# Nanobody substitutions at a charged and aromatic site

A largely helical site on a transglycosylase SLT domain-containing protein from the Telluria group mixes arginines with aromatic and aliphatic side chains. A binder must cover the nonpolar surface while giving the polar groups partners in place of water. All structures and binding effects here come from computation, not experiment.

Target sequence: MPRQCFDDAGKRFVLPRPDILRALAQQESSGACIARHPVNSNGTYDIGCMGINSSWLPTLHRQFGITEQDLLEPCTNVHVGAWIFAKNLRRFGDTWQAVGAYNAASESKRMEYAWKIYRHLNAAR

Starting nanobody: QVQLVETGGGLVQPGGSLKLSCAASGSISSLNETGWYRQAPGKQRELVATMYYNGSTYSEDSVKGRFTISRDNAKNTVYLQMNSLKPEDTAVYYCNALRLRGRVANYWGQGTQVTVSS

Folding the sequences together gives this model.
């Protein structure tokens, strides 16, 4: 995965930390960019480097004209992940809640996730 | 390779209007998202308004109701109609275009200055 994909996406979506997308990708796929992750308990599945949940597919098709197959391309996947994270920033501000909301709906689960991302950011020096 | 050129900036009094244009050197109908960003001196660049592949739009709360994004595919041009301008709208306005299908590409214009002052 070229570093340029993360840098370009971070700039395009005006993210406050350029390394946040790499940290999210490390948590979601360990950098492996697996096409489909194992099925979740609710029957959905996560896609690619950024772990894009399949529930996003109708919205992505409608708004971007892209499909699940487009999400298999790593740079496309990273840009979609960045778009999702930017939506969280609009909702929660530049806070750890915005980071946690990438994975979780409840406040406590968001903070658990945010701690994992914090650890990735510190380990990536 | 798509090049974007913004025009239509200038000096305007509070309450005034401007219409920005972003001319593209290639087809914009194949782009997954096009939009406008702005950066005021000493501030981080921010999204102003964007148009998605299906033609739906999004505008930030600070400009909602005052700014309207539109496009003309035949002219390969994206517009930002800015009404009821305020001094806080003073910034360099940048056009952006995003292609997500095929090779990912982010295209940025060089910007046009908008100054709202009495």
């Amino acid at each position: 995965m070229p570093r340029q994909c993360f840098d370009d996406a971070g700039k395009r979506f005006v993210l406050p930390r350029p390394d946040i997308l790499r940290a999210l990708a490390q948590q979601e796929s360990s950098g492996a960019c697996i096409a489909r992750h194992p099925v979740n308990s609710n029957g959905t599945y996560d896609i690619g480097c950024m772990g894009i949940n399949s529930s996003w597919l109708p919205t992505l098709h409608r708004q971007f004209g892209i499909t699940e197959q487009d999400l298999l391309e790593p740079c496309t996947n990273v840009h979609v992940g960045a778009w999702i994270f930017a939506k969280n920033l609009r909702r929660f501000g530049d806070t750890w809640q915005a980071v946690g909301a990438y994975n979780a709906a409840s406040e406590s689960k968001r903070m658990e996730y945010a701690w994992k991302i914090y650890r990735h950011l510190n380990a990536a020096r | 390779q798509v090049q974007l050129v913004e025009t239509g900036g200038g000096l305007v009094q509070p309450g005034g209007s401007l219409k920005l244009s972003c001319a593209a050197s290639g087809s914009i109908s194949s782009l997954n998202e096009t939009g406008w960003y702005r950066q005021a001196p000493g501030k981080q660049r921010e999204l102003v308004a964007t148009m998605y592949y299906n033609g739906s739009t999004y505008s930030e709360d600070s400009v909602k109701g005052r700014f309207t994004i539109s496009r003309d595919n035949a002219k390969n041009t994206v517009y930002l109609q800015m009404n009821s301008l305020k001094p806080e709208d003073t910034a360099v306005y940048y056009c952006n275009a995003l292609r997500l299908r095929g090779r990912v590409a982010n295209y940025w214009g060089q910007g046009t200055q908008v100054t709202v002052s009495s």

Numbering is sequential along each chain, and residues belong to the binder unless labelled as the target's. In the starting design, the first running best, E33, Y37 and N96 make polar contacts with target R12, while all three CDR loops meet target F64.

## N54W/N96W/L100S

N54 hydrogen-bonds to the backbone of target R62, N96 bonds to target R12, and L100 lies against target F64, I66 and H79. Under this mutant, interaction is predicted to be strongly disfavoured. No reliable pose emerges. Crowding by tryptophan and lost leucine packing are both plausible causes.

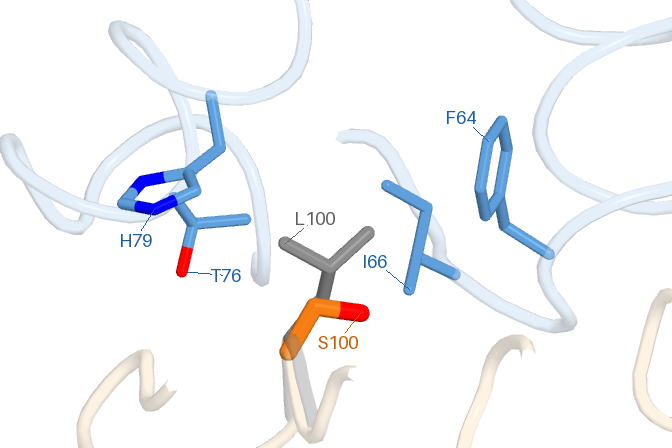
L100S overlaid on the earlier pose beside target F64, I66, T76 and H79, with the old side chain gray, the new orange and the target blue. Dashes in these pictures mark polar contacts in a single prediction; the description keeps to bonds found in a majority of the models.

## Y52L/Y58F/L98D

Y52 touches target Q63 and F64, Y58 target R90, and L98 target R12. With these substitutions present, modelled binding appears greatly diminished. The binder's placement is uncertain, and no single change can be blamed.

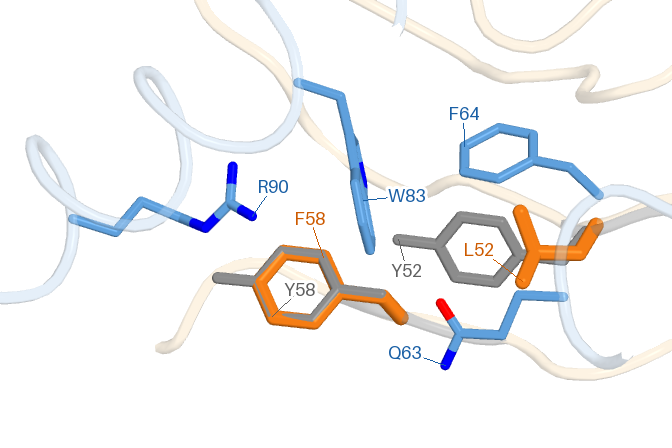
Y52L/Y58F overlaid on the earlier pose, with target Q63, F64, W83 and R90.

## L100Y

L100 in CDR3 sits among target F64, I66 and H79, its backbone bonded to target T76. If L100Y is made, predicted binding is far poorer. The geometry is unresolved, but tyrosine may be too bulky for this space.

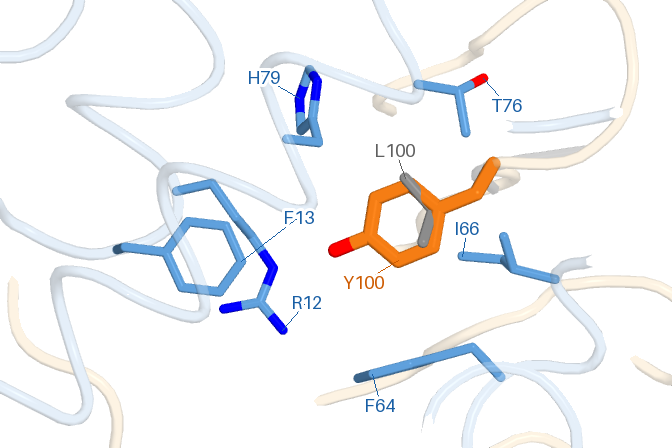
L100Y with target R12, F13, F64, I66, T76 and H79.

## Y58S/R101L

Y58 rests on target R90, and R101 hydrogen-bonds to the backbone of target G65. This pair worsens computed binding sharply. With no dependable pose, loss of either contact remains a possible cause.

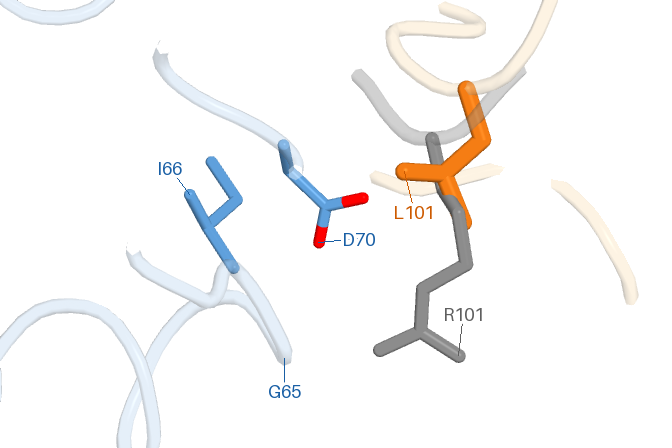
R101L with target G65, I66 and D70.

## Y58H

The CDR2 residue Y58 leans against target R90. Once Y58H is made, the modelled interaction is undermined. Histidine keeps that packing and adds a hydrogen bond, E60 forms a salt bridge with target R90, and W108 reaches target K11. However, L98 loses target R12, which may outweigh these gains.

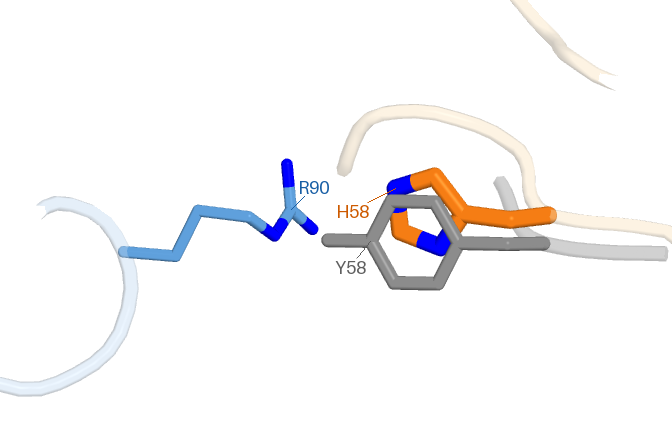
Y58H with target R90.

## N106D

N106 in CDR3 touches target R12 and hydrogen-bonds to target H79. When introduced, N106D severely impairs predicted binding. No trustworthy complex results. A partly buried carboxylate may cost more in lost hydration than the nearby arginine repays.

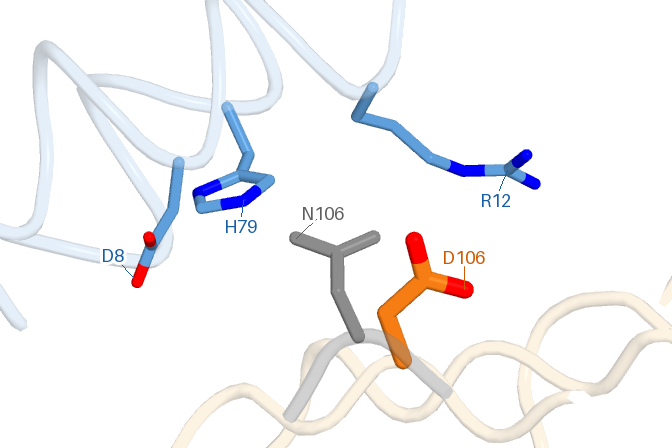
N106D with target D8, R12 and H79.

## N32D

N32 in CDR1 hydrogen-bonds to the backbone of target F64. Under N32D, interaction is expected to be heavily disfavoured. The pose is uncertain, but the position may need a hydrogen-bond donor, which the aspartate side chain lacks.

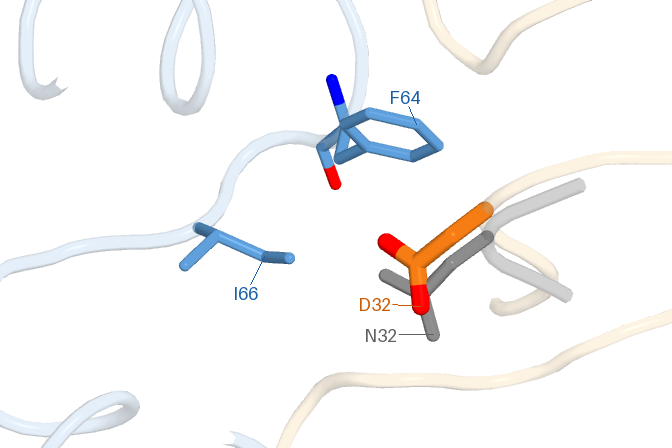
N32D with target F64 and I66.

## N32Y/N106L

These asparagines bond to the target's F64 backbone and H79, respectively. In the presence of N32Y/N106L, computed binding appears much diminished. The binder cannot be placed reliably, perhaps because less polar side chains replace both amides.

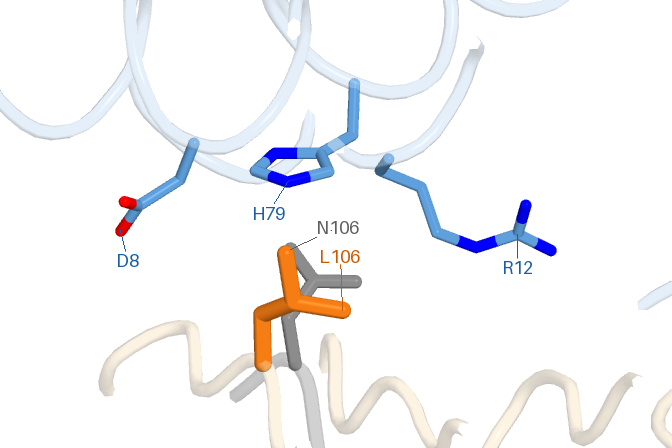
N106L with target D8, R12 and H79.

## T34V/N54D/G102R

T34 has no stable target contact, N54 bonds to the backbone of target R62, and G102 grazes target T76. If these substitutions are made, binding is predicted to be better, and the mutant becomes the running best.

D54 in CDR2 forms a salt bridge with target R62 and a backbone hydrogen bond with target Q63, packing against both. S56 also gains a bond to target Q63. V34 makes no steady contact, and R102 only brushes target E73. Charge pairing at position 54 is the likeliest explanation, although it is not tested alone.

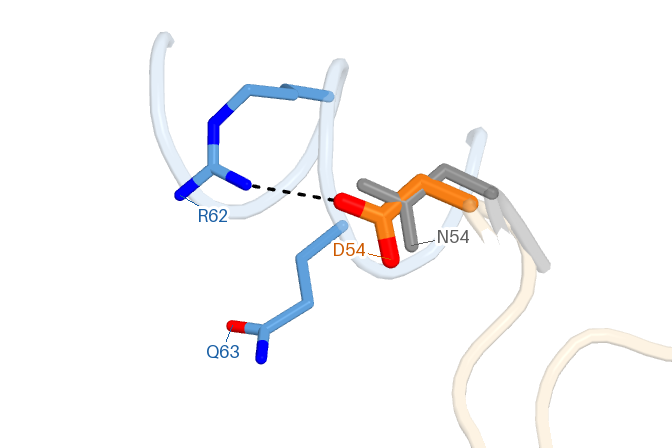
N54D with target R62 and Q63.

## N106T

N106 still contacts target R12 and H79. Consider N106T, which worsens predicted binding greatly. No convincing pose is found. Threonine branches next to the backbone and may fit this position poorly.

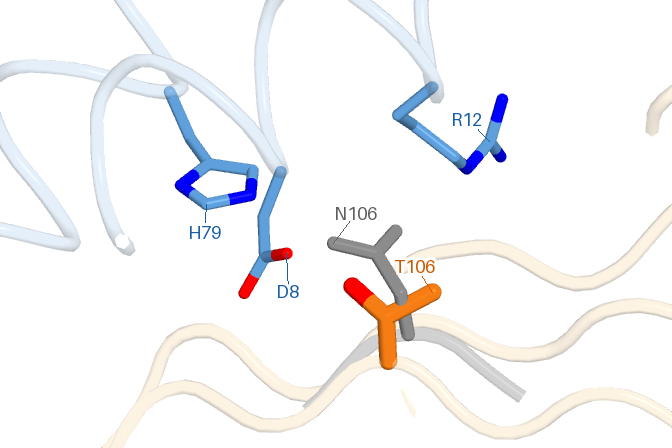
N106T with target D8, R12 and H79.

## L98E/L100Y

L98 lies along target R12, and L100 covers target F64, I66 and H79. Once both are replaced, the computed interaction is badly undermined. The new contacts are undetermined. L100Y may suffice to explain the loss, given its earlier result, and a potential charge partner for target R12 does not rescue it.

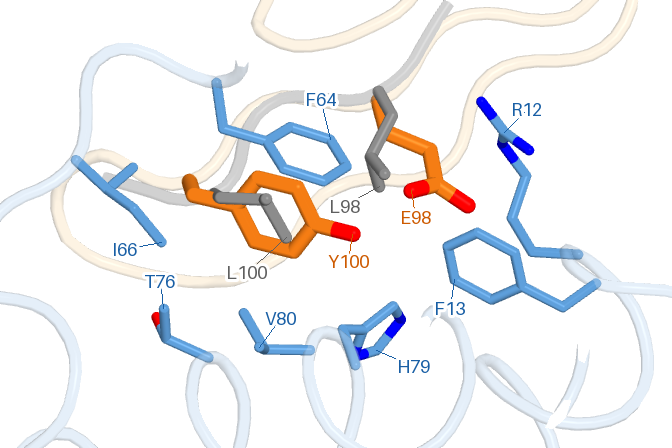
L98E/L100Y overlaid on the earlier pose, with target R12, F13, F64, I66, T76, H79 and V80.

## T50D/Y53I/N106E

T50 skims target R12, and N106 meets target R12 and H79. Y53 lies on target F64 and G65 and shares a backbone bond with target Q63. Introduced together, these substitutions drastically impair modelled binding. The complex is ill-defined, and either lost aromatic packing or buried acids could be responsible.

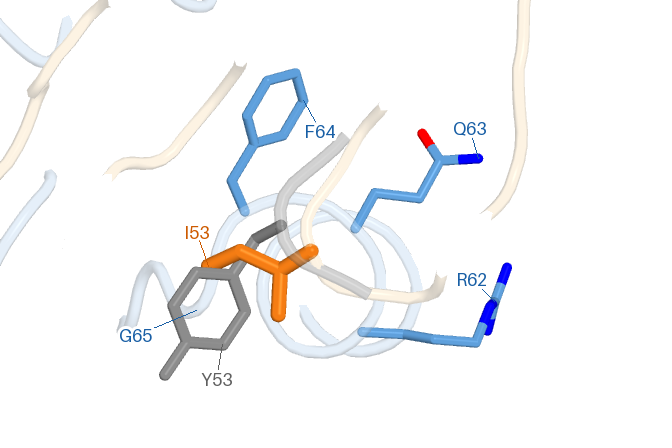
Y53I with target R62, Q63, F64 and G65.

## L31M/T57F

Neither L31 in CDR1 nor T57 in CDR2 consistently touches the target. Under L31M/T57F, interaction is predicted to be favoured, and both substitutions join the running best. The new residues also lack steady contacts, so contacts do not explain the gain.

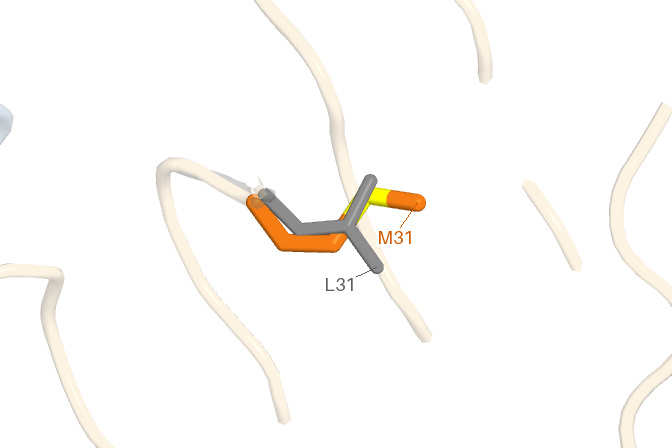
L31M, with no target residue close enough to draw.

## D54I/R102Y

D54 engages target R62 and Q63, while R102 lightly touches target E73. With D54I/R102Y present, predicted binding appears sharply diminished.

I54 still rests against target R62 but loses the salt bridge and the contacts with target Q63. Hydrogen bonds from S56 to target Q63 and from Y52 to target W83 also disappear. Y102 remains marginal, and new packing by N32 on target F64 and R101 on target I66 does not compensate. The pattern suggests that D54 supports a wider CDR2 network, though R102Y may contribute to the loss.

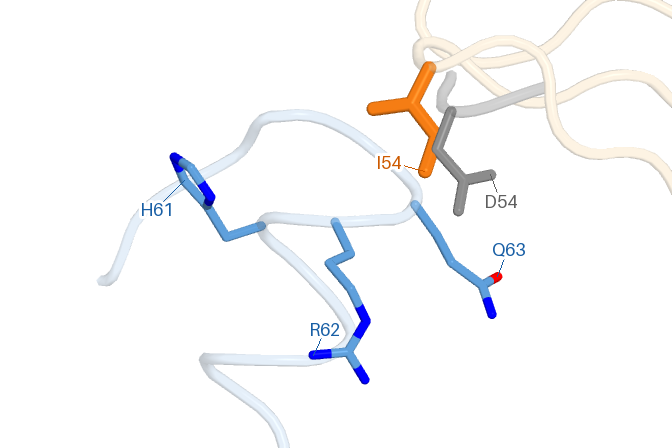
D54I with target H61, R62 and Q63.

## N106S

In the running best, N106 touches target R12 but no longer bonds to target H79. If N106S is made, binding is expected to be better, and it is carried forward. Serine scarcely reaches target R12, so no new contact explains the gain. A small, neutral side chain may fit more easily than aspartate or threonine, although those are tested in earlier backgrounds.

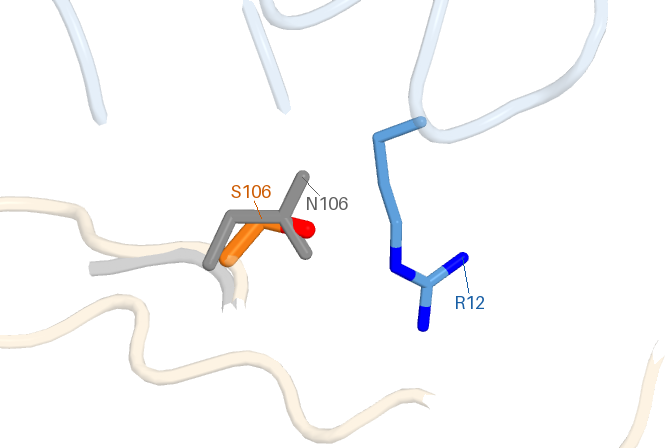
N106S with target R12.

## Y52L/S56A

Y52 covers target Q63 and F64 and hydrogen-bonds to target W83, while S56 bonds to target Q63. When introduced, Y52L/S56A greatly impairs computed binding. No credible pose remains. Removal of both hydroxyls and the aromatic ring plausibly accounts for this, but their shares are unknown.

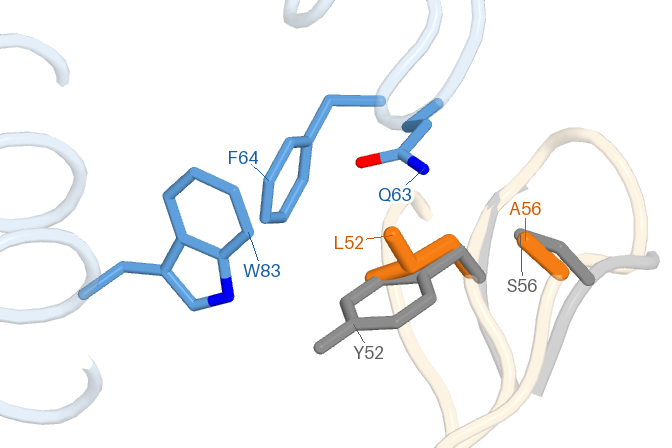
Y52L/S56A with target Q63, F64 and W83.

## L31M/T34V/N54D/T57F/G102R/N106S

The overall best design carries these six substitutions. It has a confidently modelled interface and is predicted to bind far better than the start.

Final sequence: QVQLVETGGGLVQPGGSLKLSCAASGSISSMNEVGWYRQAPGKQRELVATMYYDGSFYSEDSVKGRFTISRDNAKNTVYLQMNSLKPEDTAVYYCNALRLRRRVASYWGQGTQVTVSS

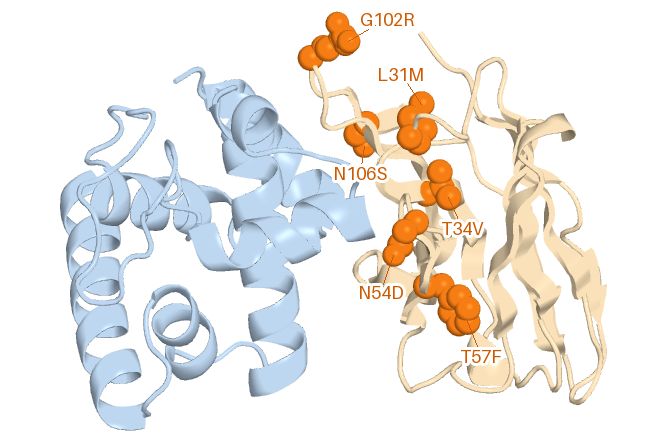
The final complex, with the target pale blue, the binder pale orange and the substituted side chains as orange spheres.

The predictions favour a mixed enclosure for target R12: acidic E33, hydrogen bonds from Y37 and N96, and packing from L98 and W108. Around target F64, they favour a neutral amide at 32, tyrosines at 52 and 53, and leucine at 100, with V104 covering target C75, T76 and H79. Several of these preferences rest only on modelled contacts or combined substitutions.

Aspartate at 54 and serine at 56 appear to suit target R62 and Q63, tyrosine at 58 suits target R90, and R101 pairs with target D70. Serine fares best of the residues tried at 106, and M31/F57 helps for reasons the contacts leave open. The predictions argue against tyrosine at 100, histidine at 58, aspartate at 32, and aspartate or threonine at 106. A nearby target arginine is not, by itself, reason enough to add an acid.